# Reading a nanobody interface on a helix-turn-helix protein

The target is a helix-turn-helix domain-containing protein from Bacteroidota, possibly just one domain of it: MTETGIHNKTADYSKLIRRMAADSRMLATHVSLFAALFVCWHHGGFASPFAVTRKKLMAYSRIASIATYHKCIKELDAFGYIRYQPSYHPIRGSLVYWPPG

The starting binder is a 125-residue nanobody: QVQLVESGGGSVQAGGSLRLSCVASGDISTIYALGWFRQAPGKEREGVAALKIIWGSTYYADSVKGRFTVSLDNAKNTVYLQMNSLKPEDTALYYCAAAPLRRGSLLSEESYDYWGQGTQVTVSA

Co-folded model of the target and the binder:
Amino acid sequence: MTETGIHNKTADYSKLIRRMAADSRMLATHVSLFAALFVCWHHGGFASPFAVTRKKLMAYSRIASIATYHKCIKELDAFGYIRYQPSYHPIRGSLVYWPPG
Amino acid sequence: QVQLVESGGGSVQAGGSLRLSCVASGDISTIYALGWFRQAPGKEREGVAALKIIWGSTYYADSVKGRFTVSLDNAKNTVYLQMNSLKPEDTALYYCAAAPLRRGSLLSEESYDYWGQGTQVTVSA
């Protein structure tokens, strides 16, 4: 990923955050989870899809409840901010598409 | 609540062009996708074109690919349907629709919760 490509990805994320700020369905936990997703996306080289795990996302987002995590990730998927493909694989984790396709 | 108002319908000769507009108001920040549907007399309503607002991607029915273009003006909260190379079979009542959730096909009416009242397009031979 070139420096120009990194700037374009950051600008895309900034536009999504501004959209989320106006979305009346968004709670603080959705915003924090979306930020955690960005960290994972960056670590995966801004690829789509990128792998995530519940433990890593909960740690980065500071979401303490597994129930809250599942509600938030499913809602981000349902509202169209991501496409979330869950997996039970012990090592690989779930996949997130960004953009959701 | 989201309200949708279509305009730009009318009569045109085959081969002509029209641009439909749909102004969205209300809780528009909760809308994932906007779509255009049409219903000819005696036929079921069918999906024509759709646009994901968050991501900007577009989708078209095979019957209109290459002839119709959907676009969005975020500043005016207006989605457009540019219809070129119109044919008599394009004659229909055209509806704008809005989907708050990512589900199903964007050309399926079951994916959409909010509907406008429609604008008539008539294409003469």
């Amino acid at each position: 990923m070139t420096e120009t490509g990194i700037h374009n990805k950051t600008a895309d994320y900034s536009k999504l955050i501004r959209r989320m700020a106006a979305d009346s369905r968004m709670l603080a936990t959705h915003v924090s989870l979306f930020a955690a997703l960005f960290v994972c996306w960056h670590h995966g080289g801004f690829a789509s899809p990128f792998a995530v795990t519940r433990k890593k996302l909960m740690a980065y987002s500071r979401i303490a409840s597994i129930a809250t995590y599942h509600k938030c990730i499913k809602e981000l998927d349902a509202f169209g901010y991501i496409r979330y493909q869950p997996s039970y694989h012990p090592i690989r984790g779930s996949l997130v598409y960004w953009p959701p396709g | 609540q989201v309200q949708l108002v279509e305009s730009g319908g009318g009569s045109v000769q085959a081969g002509g062009s029209l641009r439909l507009s749909c102004v969205a108001s209300g809780d528009i920040s909760t809308i994932y996708a906007l779509g255009w549907f049409r219903q000819a007399p005696g036929k079921e309503r069918e999906g024509v074109a759709a646009l994901k607002i968050i991501w900007g991607s577009t989708y078209y029915a095979d019957s209109v690919k290459g002839r119709f273009t959907v676009s969005l003006d975020n500043a005016k909260n207006t989605v457009y349907l540019q219809m070129n190379s119109l044919k008599p079979e394009d004659t229909a009542l055209y509806y704008c629709a809005a989907a708050p959730l990512r589900r199903g096909s964007l050309l399926s009416e079951e994916s959409y919760d909010y509907w406008g009242q429609g604008t008539q397009v008539t294409v003469s031979a």

The site combines two helical patches with their neighboring loops and strands. The binder's CDR1 loop meets target R19, A22 and R25. CDR2 lies against target L16, R19, G80, Y81 and the tail from W98 onward, while CDR3 reaches R25, the stretch from D77 to G80, and R83. Residues are numbered sequentially along each chain, without an antibody numbering scheme.

All structures and binding effects here are computed, and none has been measured. Each mutant is built on and compared with the baseline, the best design up to that point.

## Mutant 1: S29Y

Binder S29, in CDR1, hydrogen bonds to target R19 and A22 and rests against A22. What happens when it becomes tyrosine?

Prediction: Predicted binding is improved, and S29Y enters the baseline. The tyrosine gives up those hydrogen bonds but packs against both R19 and A22. Its broad ring probably covers this helix surface better than serine can.

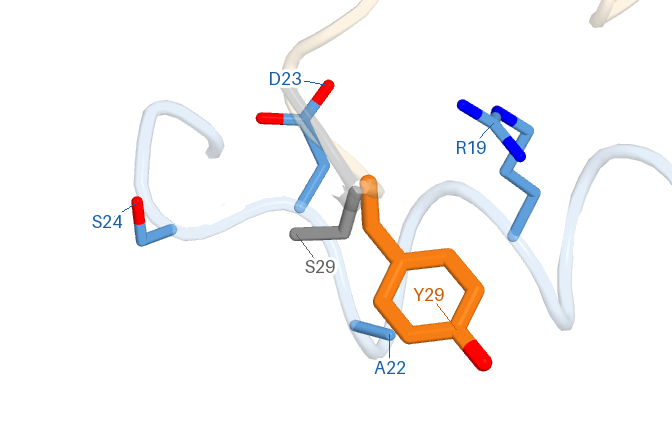
S29Y beside target R19, A22, D23 and S24, with the old side chain in gray, the new one in orange and target residues in blue. Throughout, dashed lines are the polar contacts of just the one model drawn; the discussion ignores those that don't recur across predictions.

## Mutant 2: Y59E+L101Y

Binder Y59, in CDR2, only grazes target G101, while L101, in CDR3, sits on target A78 and F79. How do glutamate and tyrosine fare in their places?

Prediction: The pair improves predicted binding, and both mutations are kept. E59 has no lasting target contact, and Y101 keeps the leucine's partners. Nearby, binder Y32 gains packing on target F79, and I54 on G80. Snugger packing may explain the gain, but neither mutation can claim it alone.

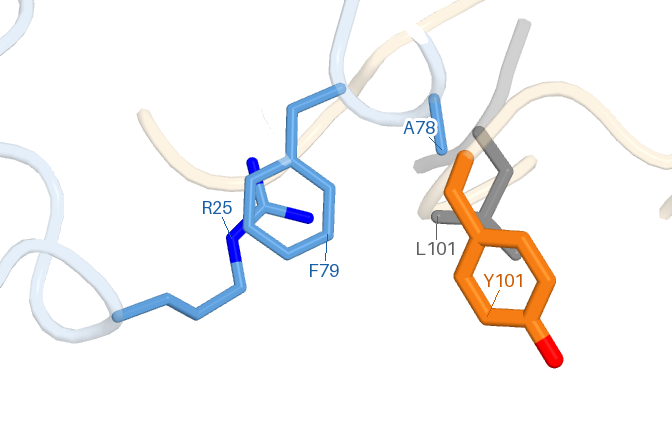
L101Y with target R25, A78 and F79.

## Mutant 3: I54S

In CDR2, binder I54 packs against target R19, G80 and Y81. Can a small polar residue do its job?

Prediction: Predicted binding is reduced. Serine hydrogen bonds to target R19 and touches L16, but loses the isoleucine's packing. The new bond apparently does not repay the lost nonpolar surface.

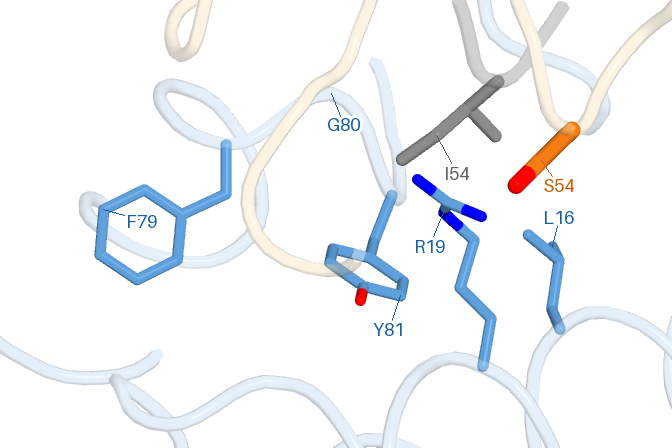
I54S among target L16, R19, F79, G80 and Y81.

## Mutant 4: D27R+W55R

Binder D27, in CDR1, has no stable contact. W55, in CDR2, lies against target L16, W98 and P99 and hydrogen bonds to the G80 backbone. What do two arginines do?

Prediction: They reduce predicted binding. R27 just brushes target S24, while R55 bonds to the I82 backbone and lies against target R83 and P100. Losing tryptophan's fit on a hydrophobic patch is a plausible cause, though D27R may contribute.

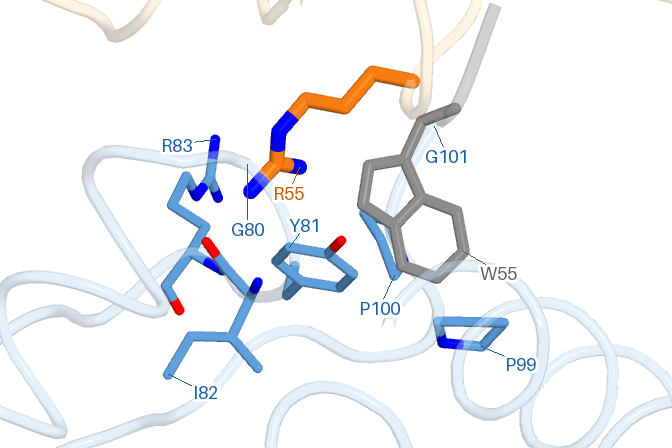
W55R with target G80, Y81, I82, R83, P99, P100 and G101.

## Mutant 5: Y29D

Binder Y29 covers target R19 and A22. How does aspartate, opposite in charge to that arginine, compare?

Prediction: With aspartate, predicted binding is reduced. D29 touches A22 and bonds to R19 through its own backbone, but forms no salt bridge. The lost packing on R19 is the likely cost.

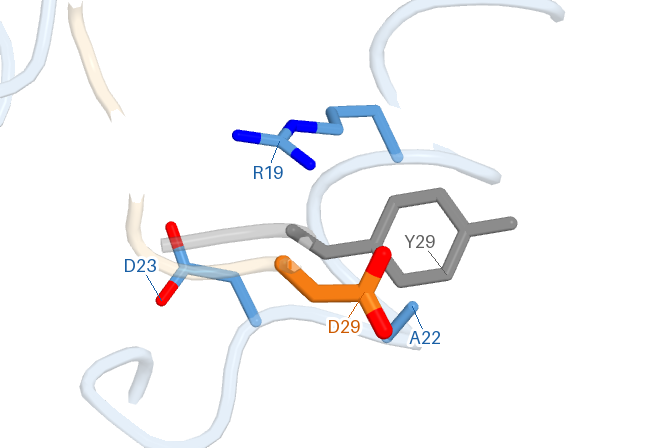
Y29D near target R19, A22 and D23.

## Mutant 6: Y101V

Binder Y101 spans target A78 and F79. What if it becomes valine?

Prediction: Predicted binding is reduced. Valine reaches F79 but not A78, and the packing of binder Y32 on F79 and I54 on G80 disappears. A short, branched side chain seems too small for this spot.

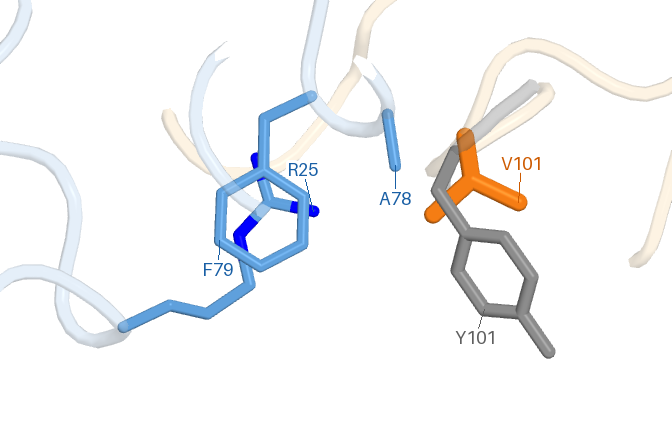
Y101V with target R25, A78 and F79.

## Mutant 7: I28E+R102Y

Binder I28, in CDR1, hardly meets target R19. R102, in CDR3, forms a salt bridge with target D77 and both packs and backbone-bonds with A78, but lies near the positive R83. What follows from glutamate at 28 and tyrosine at 102?

Prediction: Predicted binding is sharply reduced. E28 stays marginal, and Y102 keeps only the backbone bond. The missing salt bridge is the obvious suspect, although the two mutations are not separated.

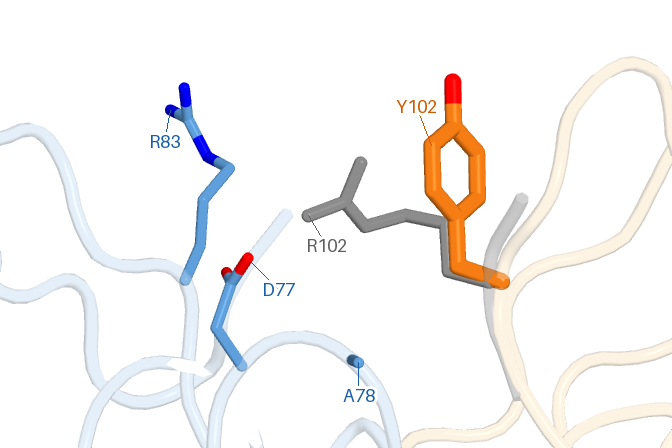
R102Y facing target D77, A78 and R83.

## Mutant 8: D27E+I31F

In CDR1, binder D27 has no steady partner, and I31 hydrogen bonds to target R19 through its backbone. How does the loop take two larger residues?

Prediction: Predicted binding is greatly reduced, and the complex has no trustworthy modelled arrangement. Phenylalanine might disturb the loop, but there are no reliable contacts to test that idea.

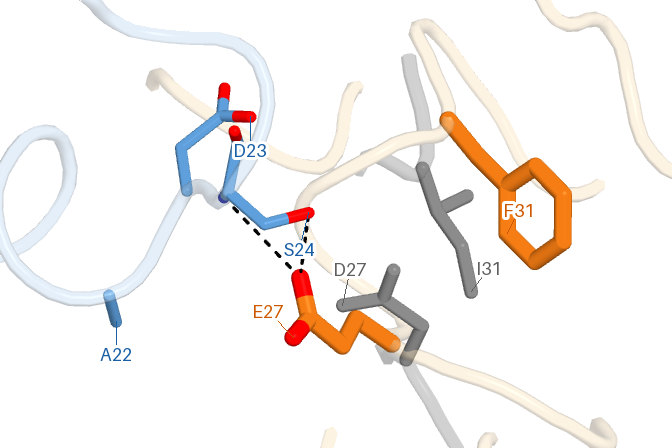
D27E+I31F with target A22, D23 and S24.

## Mutant 9: Y29S

Binder Y29 rests on target R19 and A22. What does restoring serine do, now that other positions have changed?

Prediction: The reversal reduces predicted binding. Like aspartate, serine has a backbone bond to R19 and touches A22 but does not pack on R19. This supports the reading that tyrosine's coverage matters.

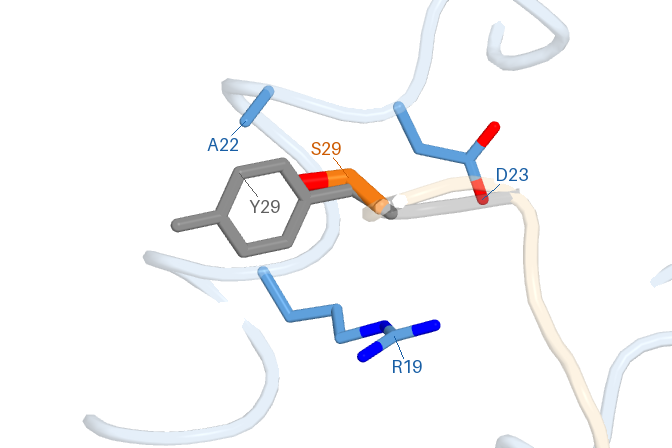
Y29S near target R19, A22 and D23.

## Mutant 10: Y101R+R102K

Binder Y101 lies on target A78 and F79, and R102 pairs with target D77. Where do arginine and lysine leave things?

Prediction: Predicted binding is essentially unchanged, so the baseline stays. R101 still packs on A78 and F79, and K102 preserves the salt bridge and the contacts with A78. Reach at 101 and positive charge at 102 may matter more than exact identity.

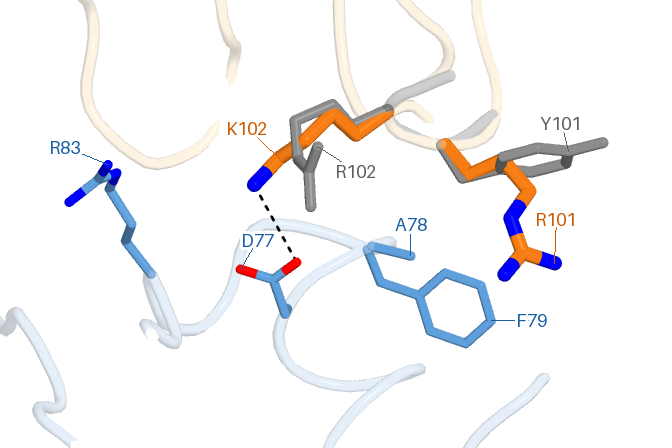
Y101R+R102K with target D77, A78, F79 and R83.

## Mutant 11: G56K+P100L

Binder G56, in CDR2, makes no persistent contact, and binder P100, in CDR3, bonds through its backbone to target R25. What comes of replacing them with lysine and leucine?

Prediction: Predicted binding is greatly improved, and both mutations join the baseline. K56 hydrogen bonds to the backbone of target G101, despite sitting near the like-charged K15. L100 keeps the R25 bond. Binder I54 gains packing on target L16 and P99, while W55 shifts from L16 onto G80.

Replacing glycine and proline changes the shapes a loop can adopt, so the loops may seat better. The credit belongs to the pair.

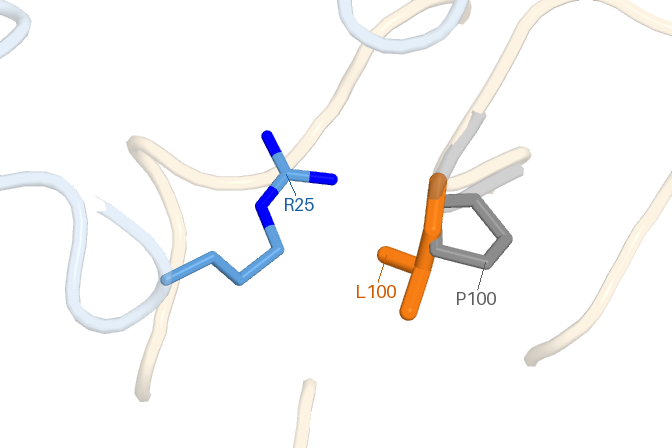
P100L beside target R25.

## Mutant 12: R102W

Binder R102 bridges to target D77 and lies against A78 and R83. Can tryptophan stand in?

Prediction: Here predicted binding is reduced. Only the backbone bond to A78 survives, as with tyrosine. Together with the lysine result, this suggests that a positive partner for D77 is worth more than aromatic bulk.

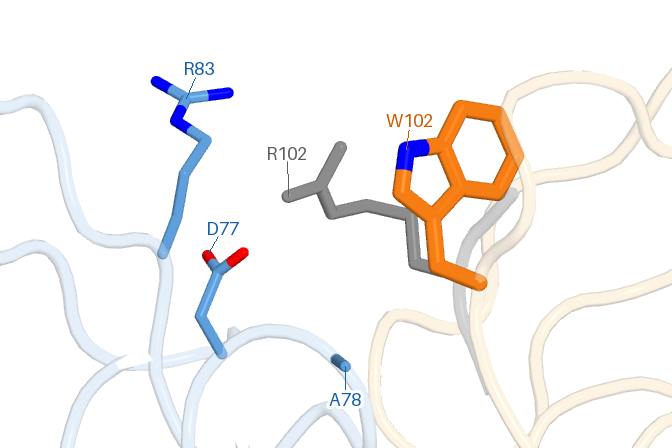
R102W facing target D77, A78 and R83.

## Mutant 13: I53T+I54H

In CDR2, binder I53 skims target R19, while I54 packs on target L16, R19, Y81 and P99. What is the effect of making both more polar?

Prediction: Predicted binding is strongly reduced. Both new residues hydrogen bond to R19, but H54 misses P99, and binder Y29 loses its hold on R19. The new bonds may come at the expense of a more useful arrangement around that arginine.

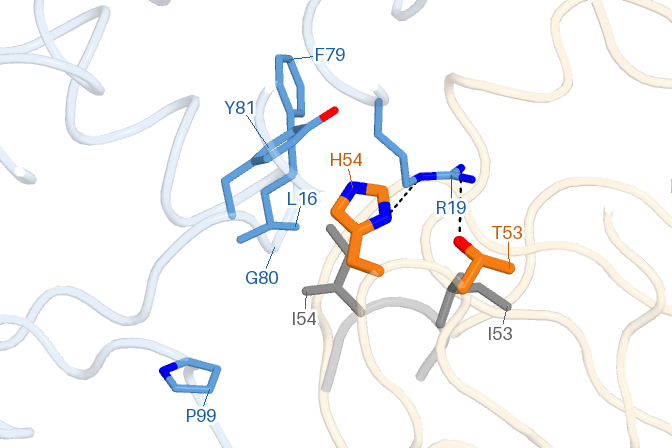
I53T+I54H among target L16, R19, F79, G80, Y81 and P99.

## Mutant 14: Y29L+I53R

Binder Y29 now has a backbone bond to target R19 as well as its packing on R19 and A22. I53 is at the fringe of R19. How do leucine and arginine compare?

Prediction: The result is greatly reduced predicted binding. L29 retains only A22, and R53 brings a positive charge close to R19. Lost coverage and repulsion could both contribute.

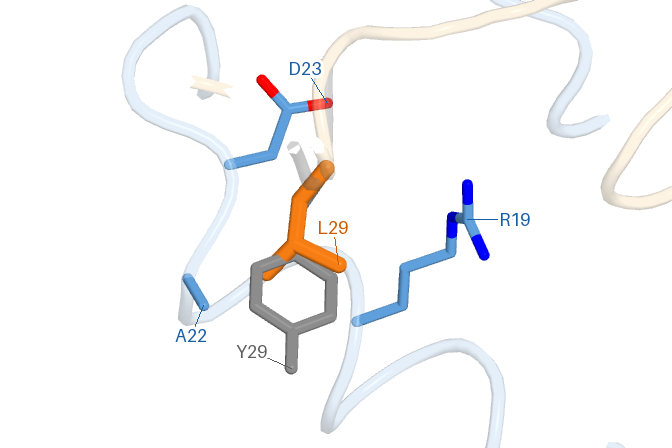
Y29L near target R19, A22 and D23.

## Mutant 15: Y29L+L100D

Binder Y29 holds target R19 and A22, and L100 bonds through its backbone to target R25. What if leucine at 29 is paired with aspartate at 100?

Prediction: Again, predicted binding is greatly reduced. L29 lets go of R19, and D100 keeps the backbone bond without gaining a salt bridge to R25. Y29L is common to this mutant and the previous one, which casts suspicion on it without isolating it.

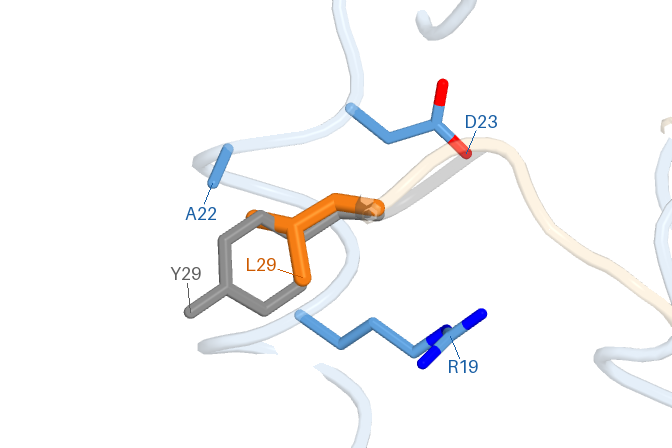
Y29L with target R19, A22 and D23.

## Mutant 16: T30N+W55Y

Binder T30, in CDR1, packs on and backbone-bonds to target R25. W55 bonds to target G80 and nestles among G80, I82, R83 and Y97 through P100. What do asparagine and tyrosine change?

Prediction: Predicted binding is heavily reduced. N30 keeps R25 and adds a hydrogen bond to target S24. Y55 bonds to the Y81 backbone but packs only on target L16, P99 and P100, and binder K56 loses its bond to G101. The smaller ring probably underfills the site, though T30N may share the blame.

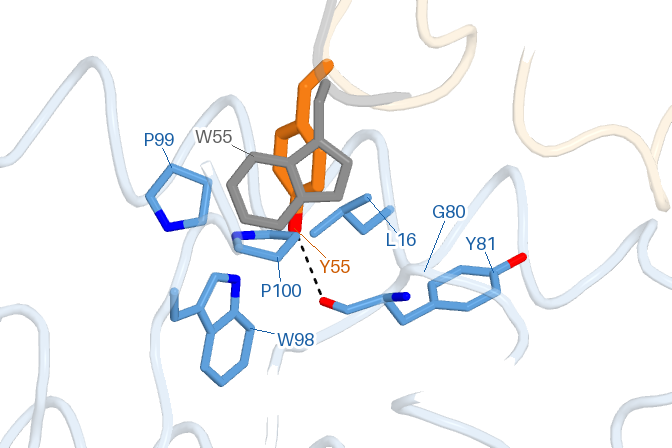
W55Y with target L16, G80, Y81, W98, P99 and P100, the old binder overlaid on the new pose.

## Mutant 17: Y29F+I54V

Binder Y29 packs on target R19 and A22, and I54 on target L16, R19, Y81 and P99. What happens when one loses a hydroxyl and the other a methyl group?

Prediction: These small trims greatly reduce predicted binding. F29 keeps the tyrosine's contacts, but V54 loses Y81 and P99, and binder W55 stops packing on target G80, I82 and R83. Looser CDR2 packing is a reasonable explanation, but the missing hydroxyl could matter too.

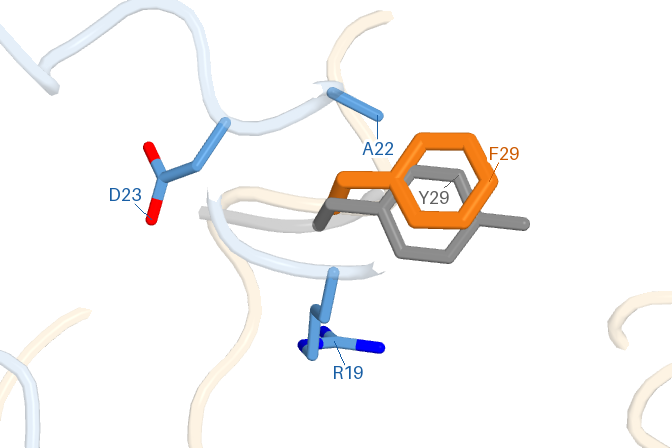
Y29F near target R19, A22 and D23.

## Mutant 18: Y29H

Binder Y29 lies over target R19 and A22, with its backbone bonded to R19. How does histidine's ring serve?

Prediction: Predicted binding is sharply reduced. H29 keeps the same contacts, and the one loss is binder I54's packing on target L16. The contacts do not explain a drop this large.

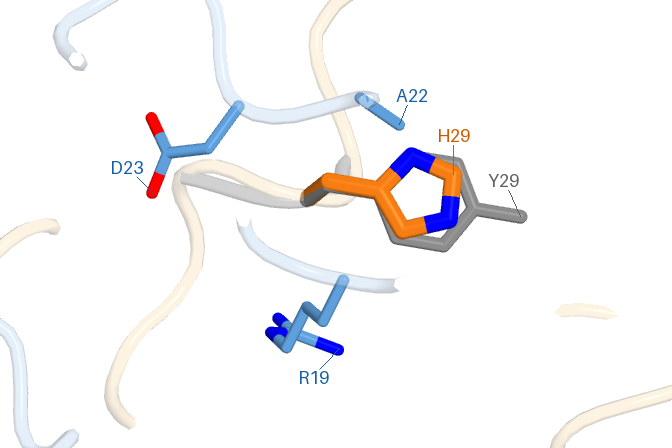
Y29H near target R19, A22 and D23.

## The resulting design

The best design is mutant 11, carrying S29Y+G56K+Y59E+P100L+L101Y. Its predicted binding is greatly improved over the start, and its interface is modelled with confidence.

Its sequence is: QVQLVESGGGSVQAGGSLRLSCVASGDIYTIYALGWFRQAPGKEREGVAALKIIWKSTEYADSVKGRFTVSLDNAKNTVYLQMNSLKPEDTALYYCAAALYRRGSLLSEESYDYWGQGTQVTVSA

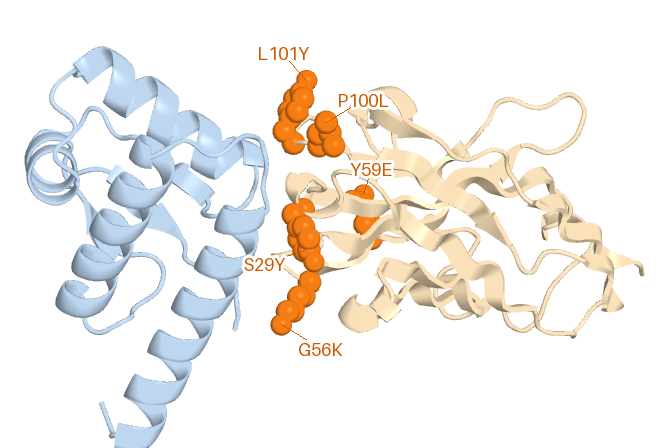
The whole final complex, with the target in pale blue, the binder in pale orange and side chains that differ from the start as orange spheres.

## What this target wants from a binder

The predictions favor tyrosine at binder position 29, covering target R19 and A22, with the backbones of binder 29, 30, 31 and 100 bonding to target R19 and R25. In CDR2 they favor isoleucine at 54, against target L16, R19, Y81 and P99, and tryptophan at 55, between the target's G80 to R83 stretch and its tail. In CDR3, position 101 appears to need a side chain long enough to reach target A78, and 102 a positive charge for target D77. K56 and L100 are favored as a pair, while E59 arrives with Y101 and has no demonstrated role of its own.

The predictions argue against shrinking 54 or 55, trading their packing for hydrogen bonds, or putting an aromatic residue at 102. They also discourage replacing Y29, even with another ring. Acidic residues placed near the target's arginines form no salt bridges in these models, so an opposite charge alone is a poor reason to give up a close fit.